# Nanobody substitutions against the proteinase inhibitor SMPI

SMPI is a small Streptomyces protein of proteinase inhibitor family I36. The site considered here is a surface of strands and loops that mixes aromatic, aliphatic and charged side chains.

Target sequence: MRKTFLAATLAATALVPATAPTSGAAPAAPQEPTAQEHSRSAPRSAPAGLAPCGAGQLCLWAKSDFTGARQVHELSTVDIESCVPLPAGHHAQALVNRTGRPVTTYQSAECAETGEFETYPGGGTWVPRSPYAVRAFKIWES

Starting nanobody, 113 residues: DVQLQASGGGSVQAGGSLRLSCVASQNLSIYAILGWYRQVPGSQRERVALILGDLTDYAGSVEGRFTISRDNAKNSIYLQMNNLKPEDSAVYYCRAMDDGDYWGQGTQVTVSS

Predicted structure:
């Protein structure tokens, strides 16, 4: 119960100019399973010739059983002991921890421990089905 | 579309060995996650062994007795099963997790005491 109850309904905000700029965006069709709005930023490709989840990497998959969009996070580029949120709108349901370090996954995108979280050892841990949608992680020194 | 053909099952007495093979109809990516699963009637299919590049992982019940391997030149995945126990009796399925999720048809392993 975290009630920030200043419930003061500022109804006076209804005076914002309602001149909607454009009124054509009717999202009738369900979204397509495409890389959508981003050009192709997410560098989740492993270089050719490397193992799919190599030593020093944390690999995350959007769907259970290691399917769907894959993200690869290199230990050498991640800030240790800092919360690393997944990109907005993304989550993971499977992971492989080959970083050599403990990794905590969080249901919270802010790494809050008020939601679900679990710490996995770094020695090649396989998690084919997370019991919650992973929205962030931390990699620990030890 | 990838087709996986599993073989090598059979009947063996406890303490014996079998080698399962799984052949893919097309080249599998070096990034594919490959594995063996097993199922006893009335139970959920359980993970037995996985291989991802040079990383392997085993269910605790088979660790030290089973070895997964792959031969990229033959598009094949293997499971060497040693010191078999009656509890290992099941249908064994190979799986390839690449740009899709593919399953073999299964091969029966029966271990008699």

All structures and binding changes described here were computed, and none was measured. Each variant carried one substitution and was compared with the running best, initially the starting nanobody. Residues are numbered sequentially along each chain, without an antibody numbering scheme.

## CDR1 and the base of CDR3

Here I30L, in the binder's CDR1, kept predicted binding steady. Leucine differs from isoleucine only in where the side chain branches. Neither nanobody could be placed reliably on the target, so there were no contacts to compare, and the starting design remained the running best.

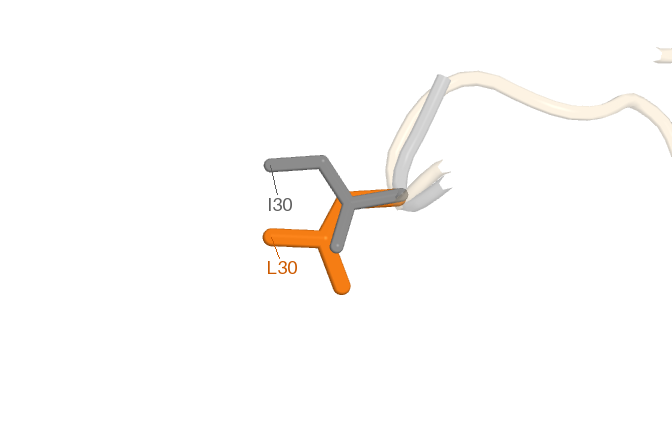
I30L is shown with the old side chain in gray and the new one in orange; target residues, blue in these close-ups, are too distant to appear here. Only one of the repeated predictions is pictured each time, with dashes for its possible hydrogen bonds; a bond that most other predictions lack is treated as absent in the text.

Once R95D was in the sequence, predicted affinity was lower. The substitution reversed a charge at the base of CDR3 and greatly shortened the side chain. With the binding position still uncertain, no contact could explain the decline, and Arg95 was retained.

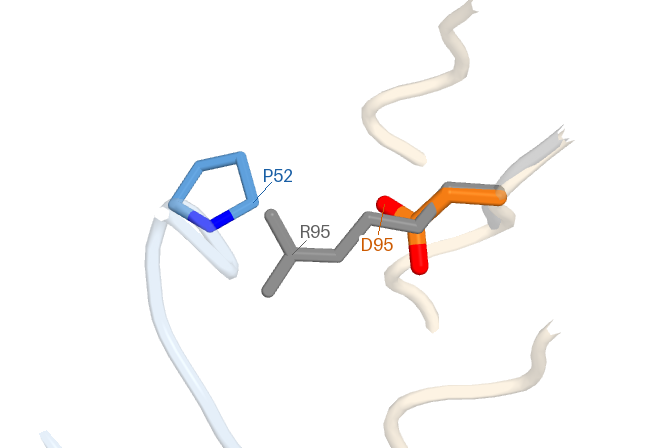
R95D is shown with the target's Pro52.

For predicted binding to the target, Y31V was inconsequential. Exchanging a large aromatic side chain in CDR1 for a small hydrophobic one left the complex as poorly defined as before, and valine was not adopted.

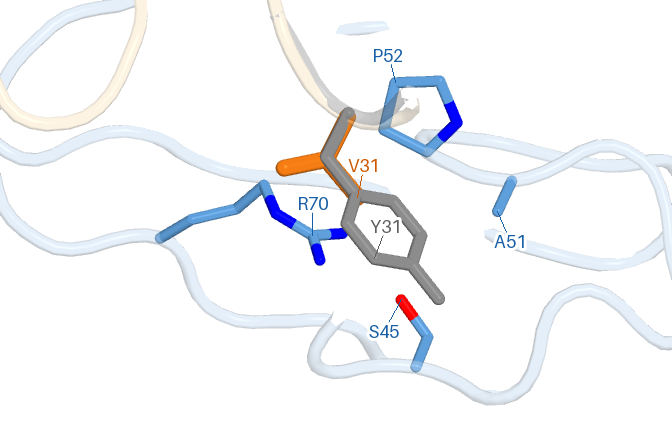
Y31V is shown with the target's Ser45, Ala51, Pro52 and Arg70.

Here Y31H left predicted binding about level. Histidine offered a smaller, more polar ring, but again no dependable arrangement of the two proteins emerged. The running best did not change.

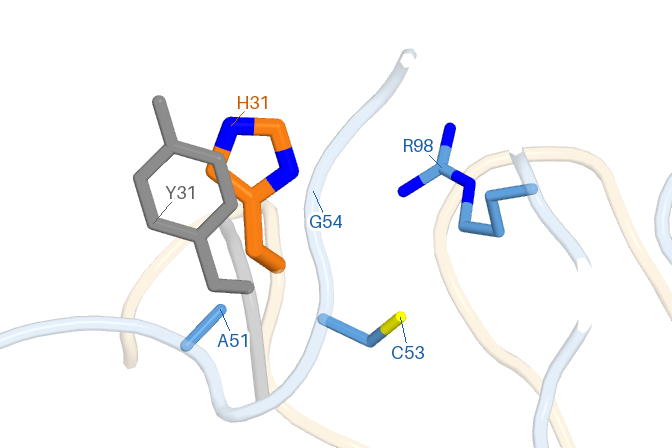
Y31H is shown with the target's Ala51, Cys53, Gly54 and Arg98.

With Y31N in the sequence, predicted affinity was higher. The nanobody now took up a well-defined position, in which its Asn31 lay against the target's Gly54 and formed a hydrogen bond with the target's Arg98. Glycine allows a close approach to the backbone, and an amide oxygen can accept a hydrogen bond from arginine. The position therefore seemed to suit a side chain that was both compact and polar, a combination that tyrosine, valine and histidine did not supply in the same way. This variant became the running best.

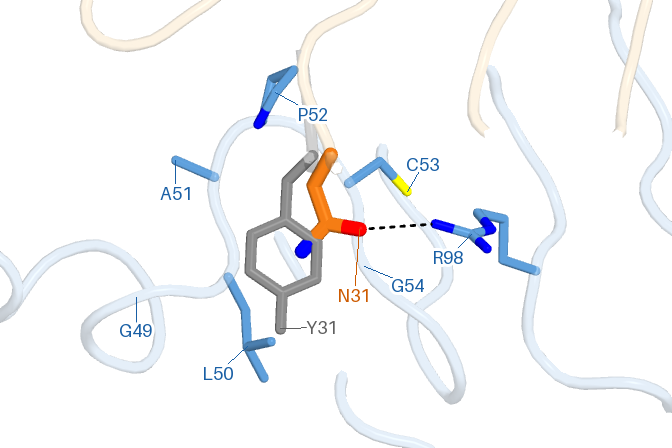
Y31N is shown with the target's Gly49 to Gly54 stretch and Arg98.

## The aromatic surface and its rim

For predicted binding to the target, L50T in CDR2 was harmful. The binder's Leu50 had rested against the target's Phe66 and Trp126, whereas the threonine variant could not be placed with confidence. A shorter side chain bearing a hydroxyl probably covered these aromatic rings less well. Leucine stayed.

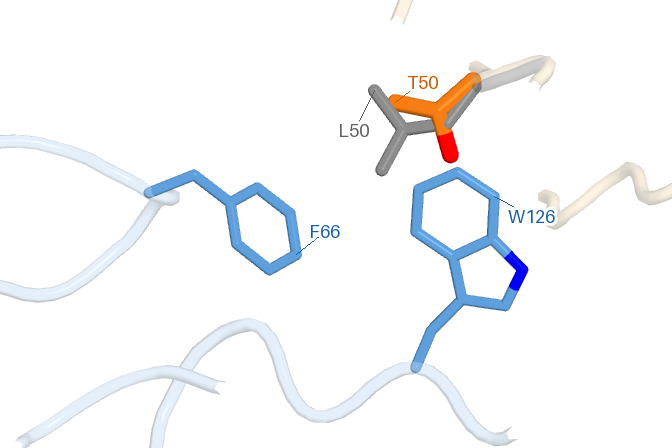
L50T is shown with the target's Phe66 and Trp126.

Here M97V, in CDR3, raised predicted binding. The binder's Met97 had lain against the target's Trp61 and Phe66, while valine only grazed those rings and the target's Pro52. Elsewhere, the binder's Ile33 gained contact with Phe66. The lighter contacts at position 97 did not themselves explain the improvement, although a compact side chain may have let its neighbors settle more closely. Val97 joined Asn31 in the running best.

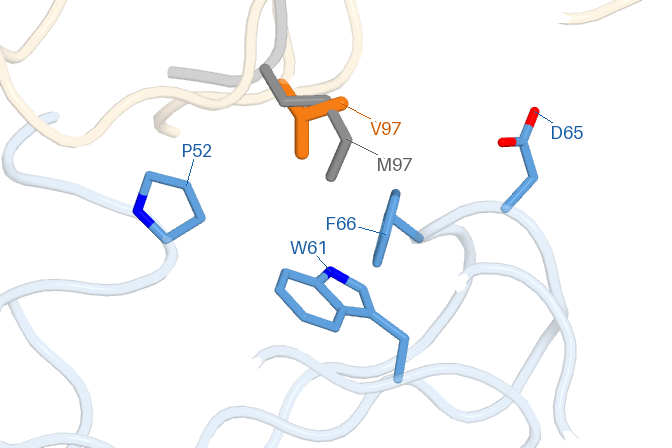
M97V is shown with the target's Pro52, Trp61, Asp65 and Phe66.

Once N31D was in the sequence, computed affinity was essentially unchanged. The binder's Asn31 had been touching the target's Ala51, Cys53 and Gly54 while hydrogen bonding to Arg98. Aspartate kept the Ala51 and Gly54 contacts, lost Cys53, and formed a salt bridge with Arg98. The similar outcomes suggested that a small side chain able to accept a hydrogen bond mattered more than charge. Asparagine was kept.

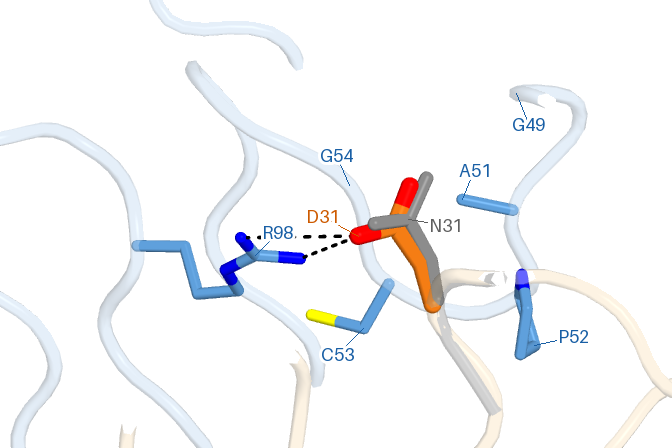
N31D is shown with the target's Ala51, Cys53, Gly54 and Arg98.

For predicted binding to the target, L52Y in CDR2 was highly beneficial. The binder's Leu52 had contacted the target's Arg98 and Trp126; tyrosine stayed against Trp126 and met Val96 in place of Arg98. Its broad ring plausibly covered this hydrophobic part of the strands better than leucine had.

Other contacts changed too. The binder's Leu50 reached the target's Asp65, while its Asn31 left Cys53 and Gly54 and its Ile33 left Trp126. Like charges also drew together, the binder's Arg47 near the target's Arg129 and the binder's Asp57 near the target's Asp65. The predicted gain came despite these apparent costs, and Tyr52 was carried forward.

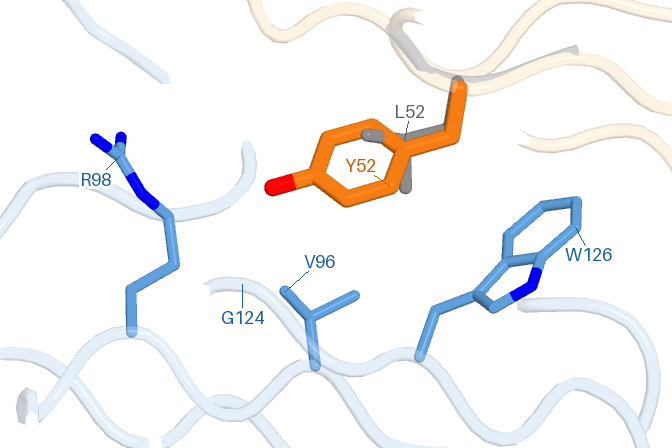
L52Y is shown with the target's Val96, Arg98, Gly124 and Trp126.

Here T56Q, also in CDR2, held predicted binding steady. Threonine and the longer glutamine each only brushed the target's Trp126, although the nanobody moved on the target. Neither polar side chain appeared to contribute much at this edge of the interface, and Thr56 remained.

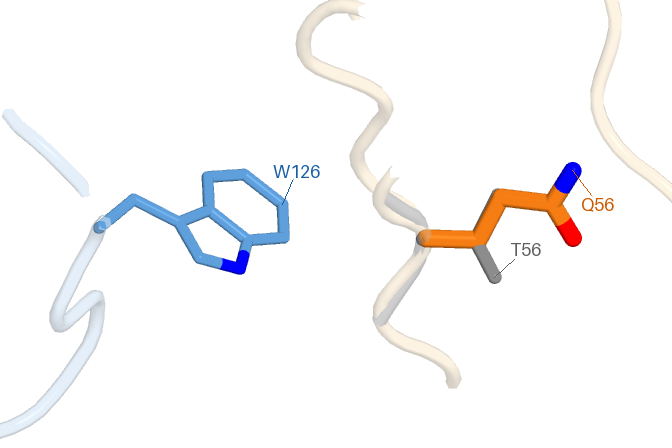
T56Q is shown with the target's Trp126.

With I30V in the sequence, predicted affinity stayed about the same. The binder's Ile30 had made only a glancing contact with the target's Leu50, and the shorter valine had no persistent partner. That marginal contact seemed dispensable, and the running best kept isoleucine.

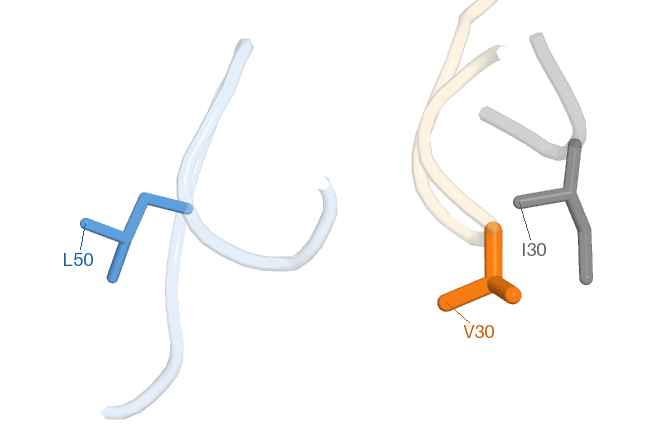
I30V is shown with the target's Leu50.

## CDR2 and CDR3 against the target's loops

For predicted binding to the target, D57Y in CDR2 was very harmful. The binder's Asp57 had lain against the target's Trp126 and formed a salt bridge with Arg129, though it also sat near the like-charged Asp65. Tyrosine touched Trp126 and Pro128 but could not form the salt bridge.

The nanobody also shifted. Its Arg47 reached the target's Pro128, and its Tyr52 reached the target's Pro52 and Cys53. Meanwhile CDR1 lost the hydrogen bonds from Ser29 to the target's Ala51 backbone and from Asn31 to the target's Arg98, and Ile33 left the target's Pro52. The new packing apparently could not replace the lost polar interactions, so Asp57 was retained.

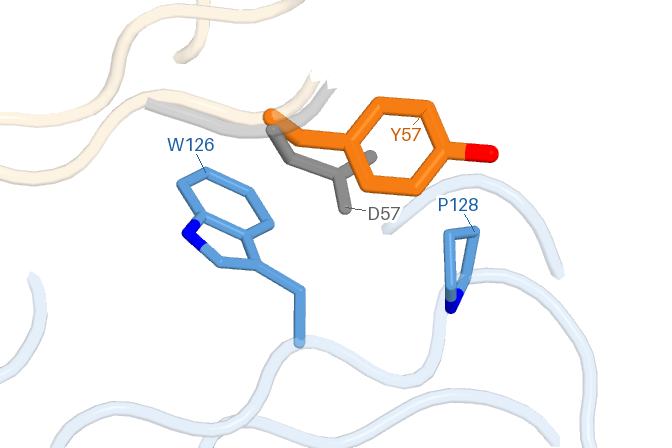
D57Y is shown with the target's Trp126 and Pro128.

Here V97P sharply lowered predicted binding. In the running best, the binder's Val97 sat against the target's Pro52; proline made only slight contact with Phe66, and the nanobody changed position. Its Arg47 gained packing against the target's Asp65, but Ser29 lost its bond to the target's Ala51, Ile33 parted from Pro52, and Arg95 lost its hydrogen bond to the target's Thr67. Proline restricts the backbone and lacks an amide hydrogen, so it may have distorted CDR3. It was not adopted.

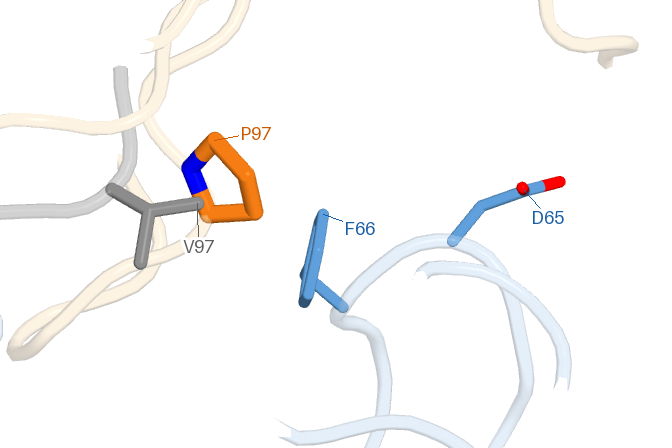
V97P is shown with the target's Asp65 and Phe66.

Once V97A was in the sequence, predicted affinity was much lower. Alanine scarcely reached the target's Pro52, and the hydrogen bond between the binder's Arg95 and the target's Thr67 again disappeared. Together with methionine and proline, this suggested a narrow preference at position 97: enough bulk to meet Pro52, without a long side chain or a constrained backbone. Valine stayed.

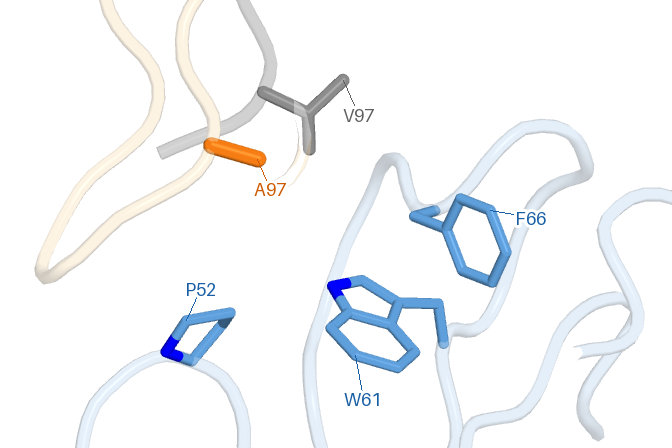
V97A is shown with the target's Pro52, Trp61 and Phe66.

For predicted binding to the target, D57R was strongly detrimental. Like tyrosine, arginine lay against the target's Trp126 and Pro128 and gave up the salt bridge to Arg129. In the altered orientation, the binder's Leu50 exchanged the target's Asp65 for Pro128, and its Ile33 left the target's Trp61. The like-charge approaches at binder positions 47 and 57 were gone, but that did not compensate. Both replacements of Asp57 thus pointed to a short acidic side chain, although neither separated the effect of charge from that of size. Aspartate was kept.

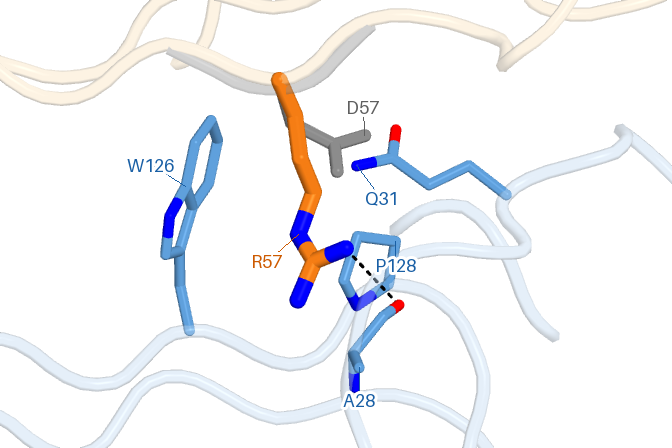
D57R is shown with the target's Ala28, Gln31, Trp126 and Pro128.

Here L50W greatly weakened predicted binding. The binder's Leu50 had fitted against the target's Asp65, Phe66 and Trp126, but with tryptophan no reliable complex was obtained. The large, rigid indole was probably too bulky for that space, and the running best was unchanged.

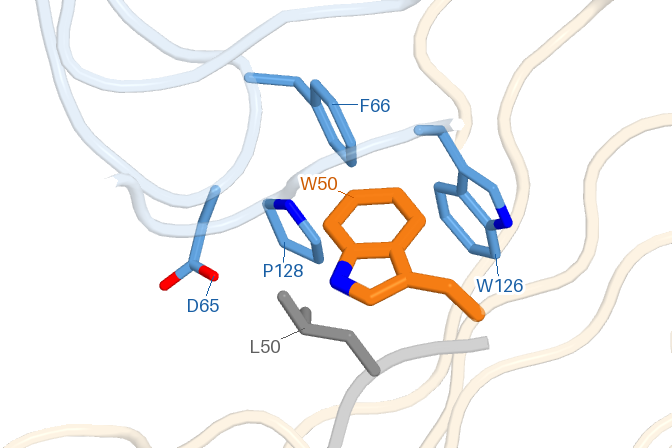
L50W is shown with the target's Asp65, Phe66, Trp126 and Pro128.

With R95N in the sequence, computed affinity was far lower. The binder's Arg95 had formed hydrogen bonds to the backbone of the target's Asp65 and Phe66, and to Thr67. The asparagine variant had no well-defined position on the target. Although polar, asparagine presumably lacked the reach and the array of donors with which arginine engaged this loop, a reading consistent with the earlier result for aspartate. Arg95 was retained.

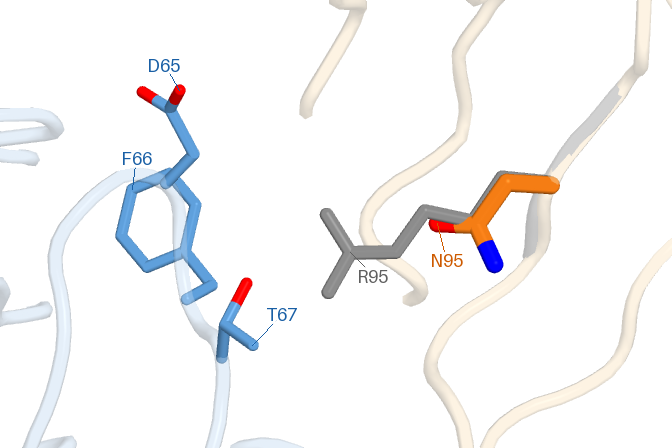
R95N is shown with the target's Asp65, Phe66 and Thr67.

For predicted binding to the target, L50I was very harmful. Isoleucine kept leucine's contacts with the target's Phe66 and Trp126 but touched Pro128 instead of Asp65. This modest exchange did not readily explain so large a decline. Since threonine and tryptophan had also fared worse, the position probably required leucine's particular shape as well as its hydrophobicity. Leucine remained.

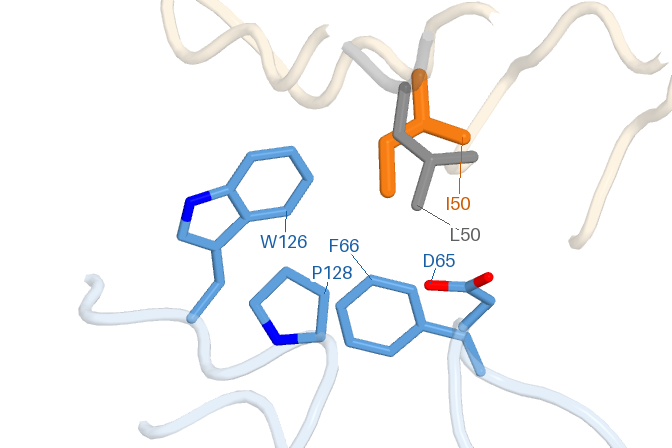
L50I is shown with the target's Asp65, Phe66, Trp126 and Pro128.

## The interface as a whole

The best design overall combined Y31N, M97V and L52Y. Its predicted binding was far better than that of the starting nanobody, and its interface was modelled with confidence.

Final sequence: DVQLQASGGGSVQAGGSLRLSCVASQNLSINAILGWYRQVPGSQRERVALIYGDLTDYAGSVEGRFTISRDNAKNSIYLQMNNLKPEDSAVYYCRAVDDGDYWGQGTQVTVSS

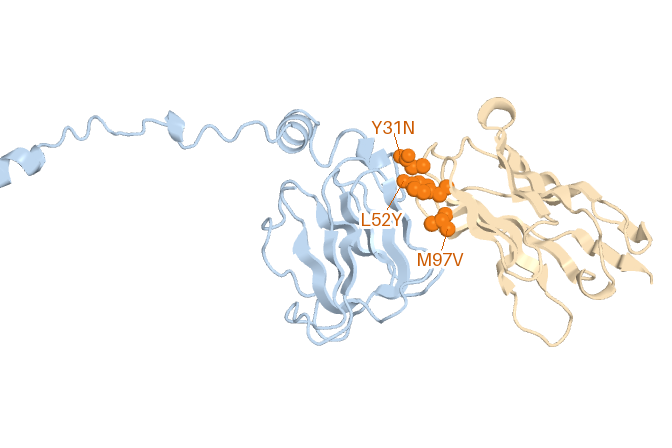
The final complex is shown with the target in pale blue, the binder in pale orange and the side chains that differ from the start as orange spheres.

The predictions favored a closely fitted hydrophobic center. On the binder, this meant leucine at position 50 against the target's Phe66 and Trp126, tyrosine at 52 over Val96 and Trp126, and valine at 97 against Pro52. The binder's Ile33 met the target's Pro52, Trp61 and Phe66, and its Leu55 met Trp126, but neither position was varied.

Around this center, the predictions favored specific polar partners: asparagine or aspartate at binder position 31 for the target's Arg98, aspartate at 57 for Arg129, and arginine at 95 for the Asp65 to Thr67 loop. The model also showed the binder's Ser29 hydrogen bonded to the target's Ala51 backbone, its framework Arg47 in a salt bridge with Asp65, and its Asp98 backbone bonded to Arg70, all untested by substitution. Positions 30 and 56 tolerated the conservative changes tried.

The predictions argued against rings or valine at binder position 31, bulky non-acidic residues at 57, short side chains at 95, and methionine, alanine or proline at 97. At position 50 they disfavored every departure from leucine that was tried, even its isomer isoleucine.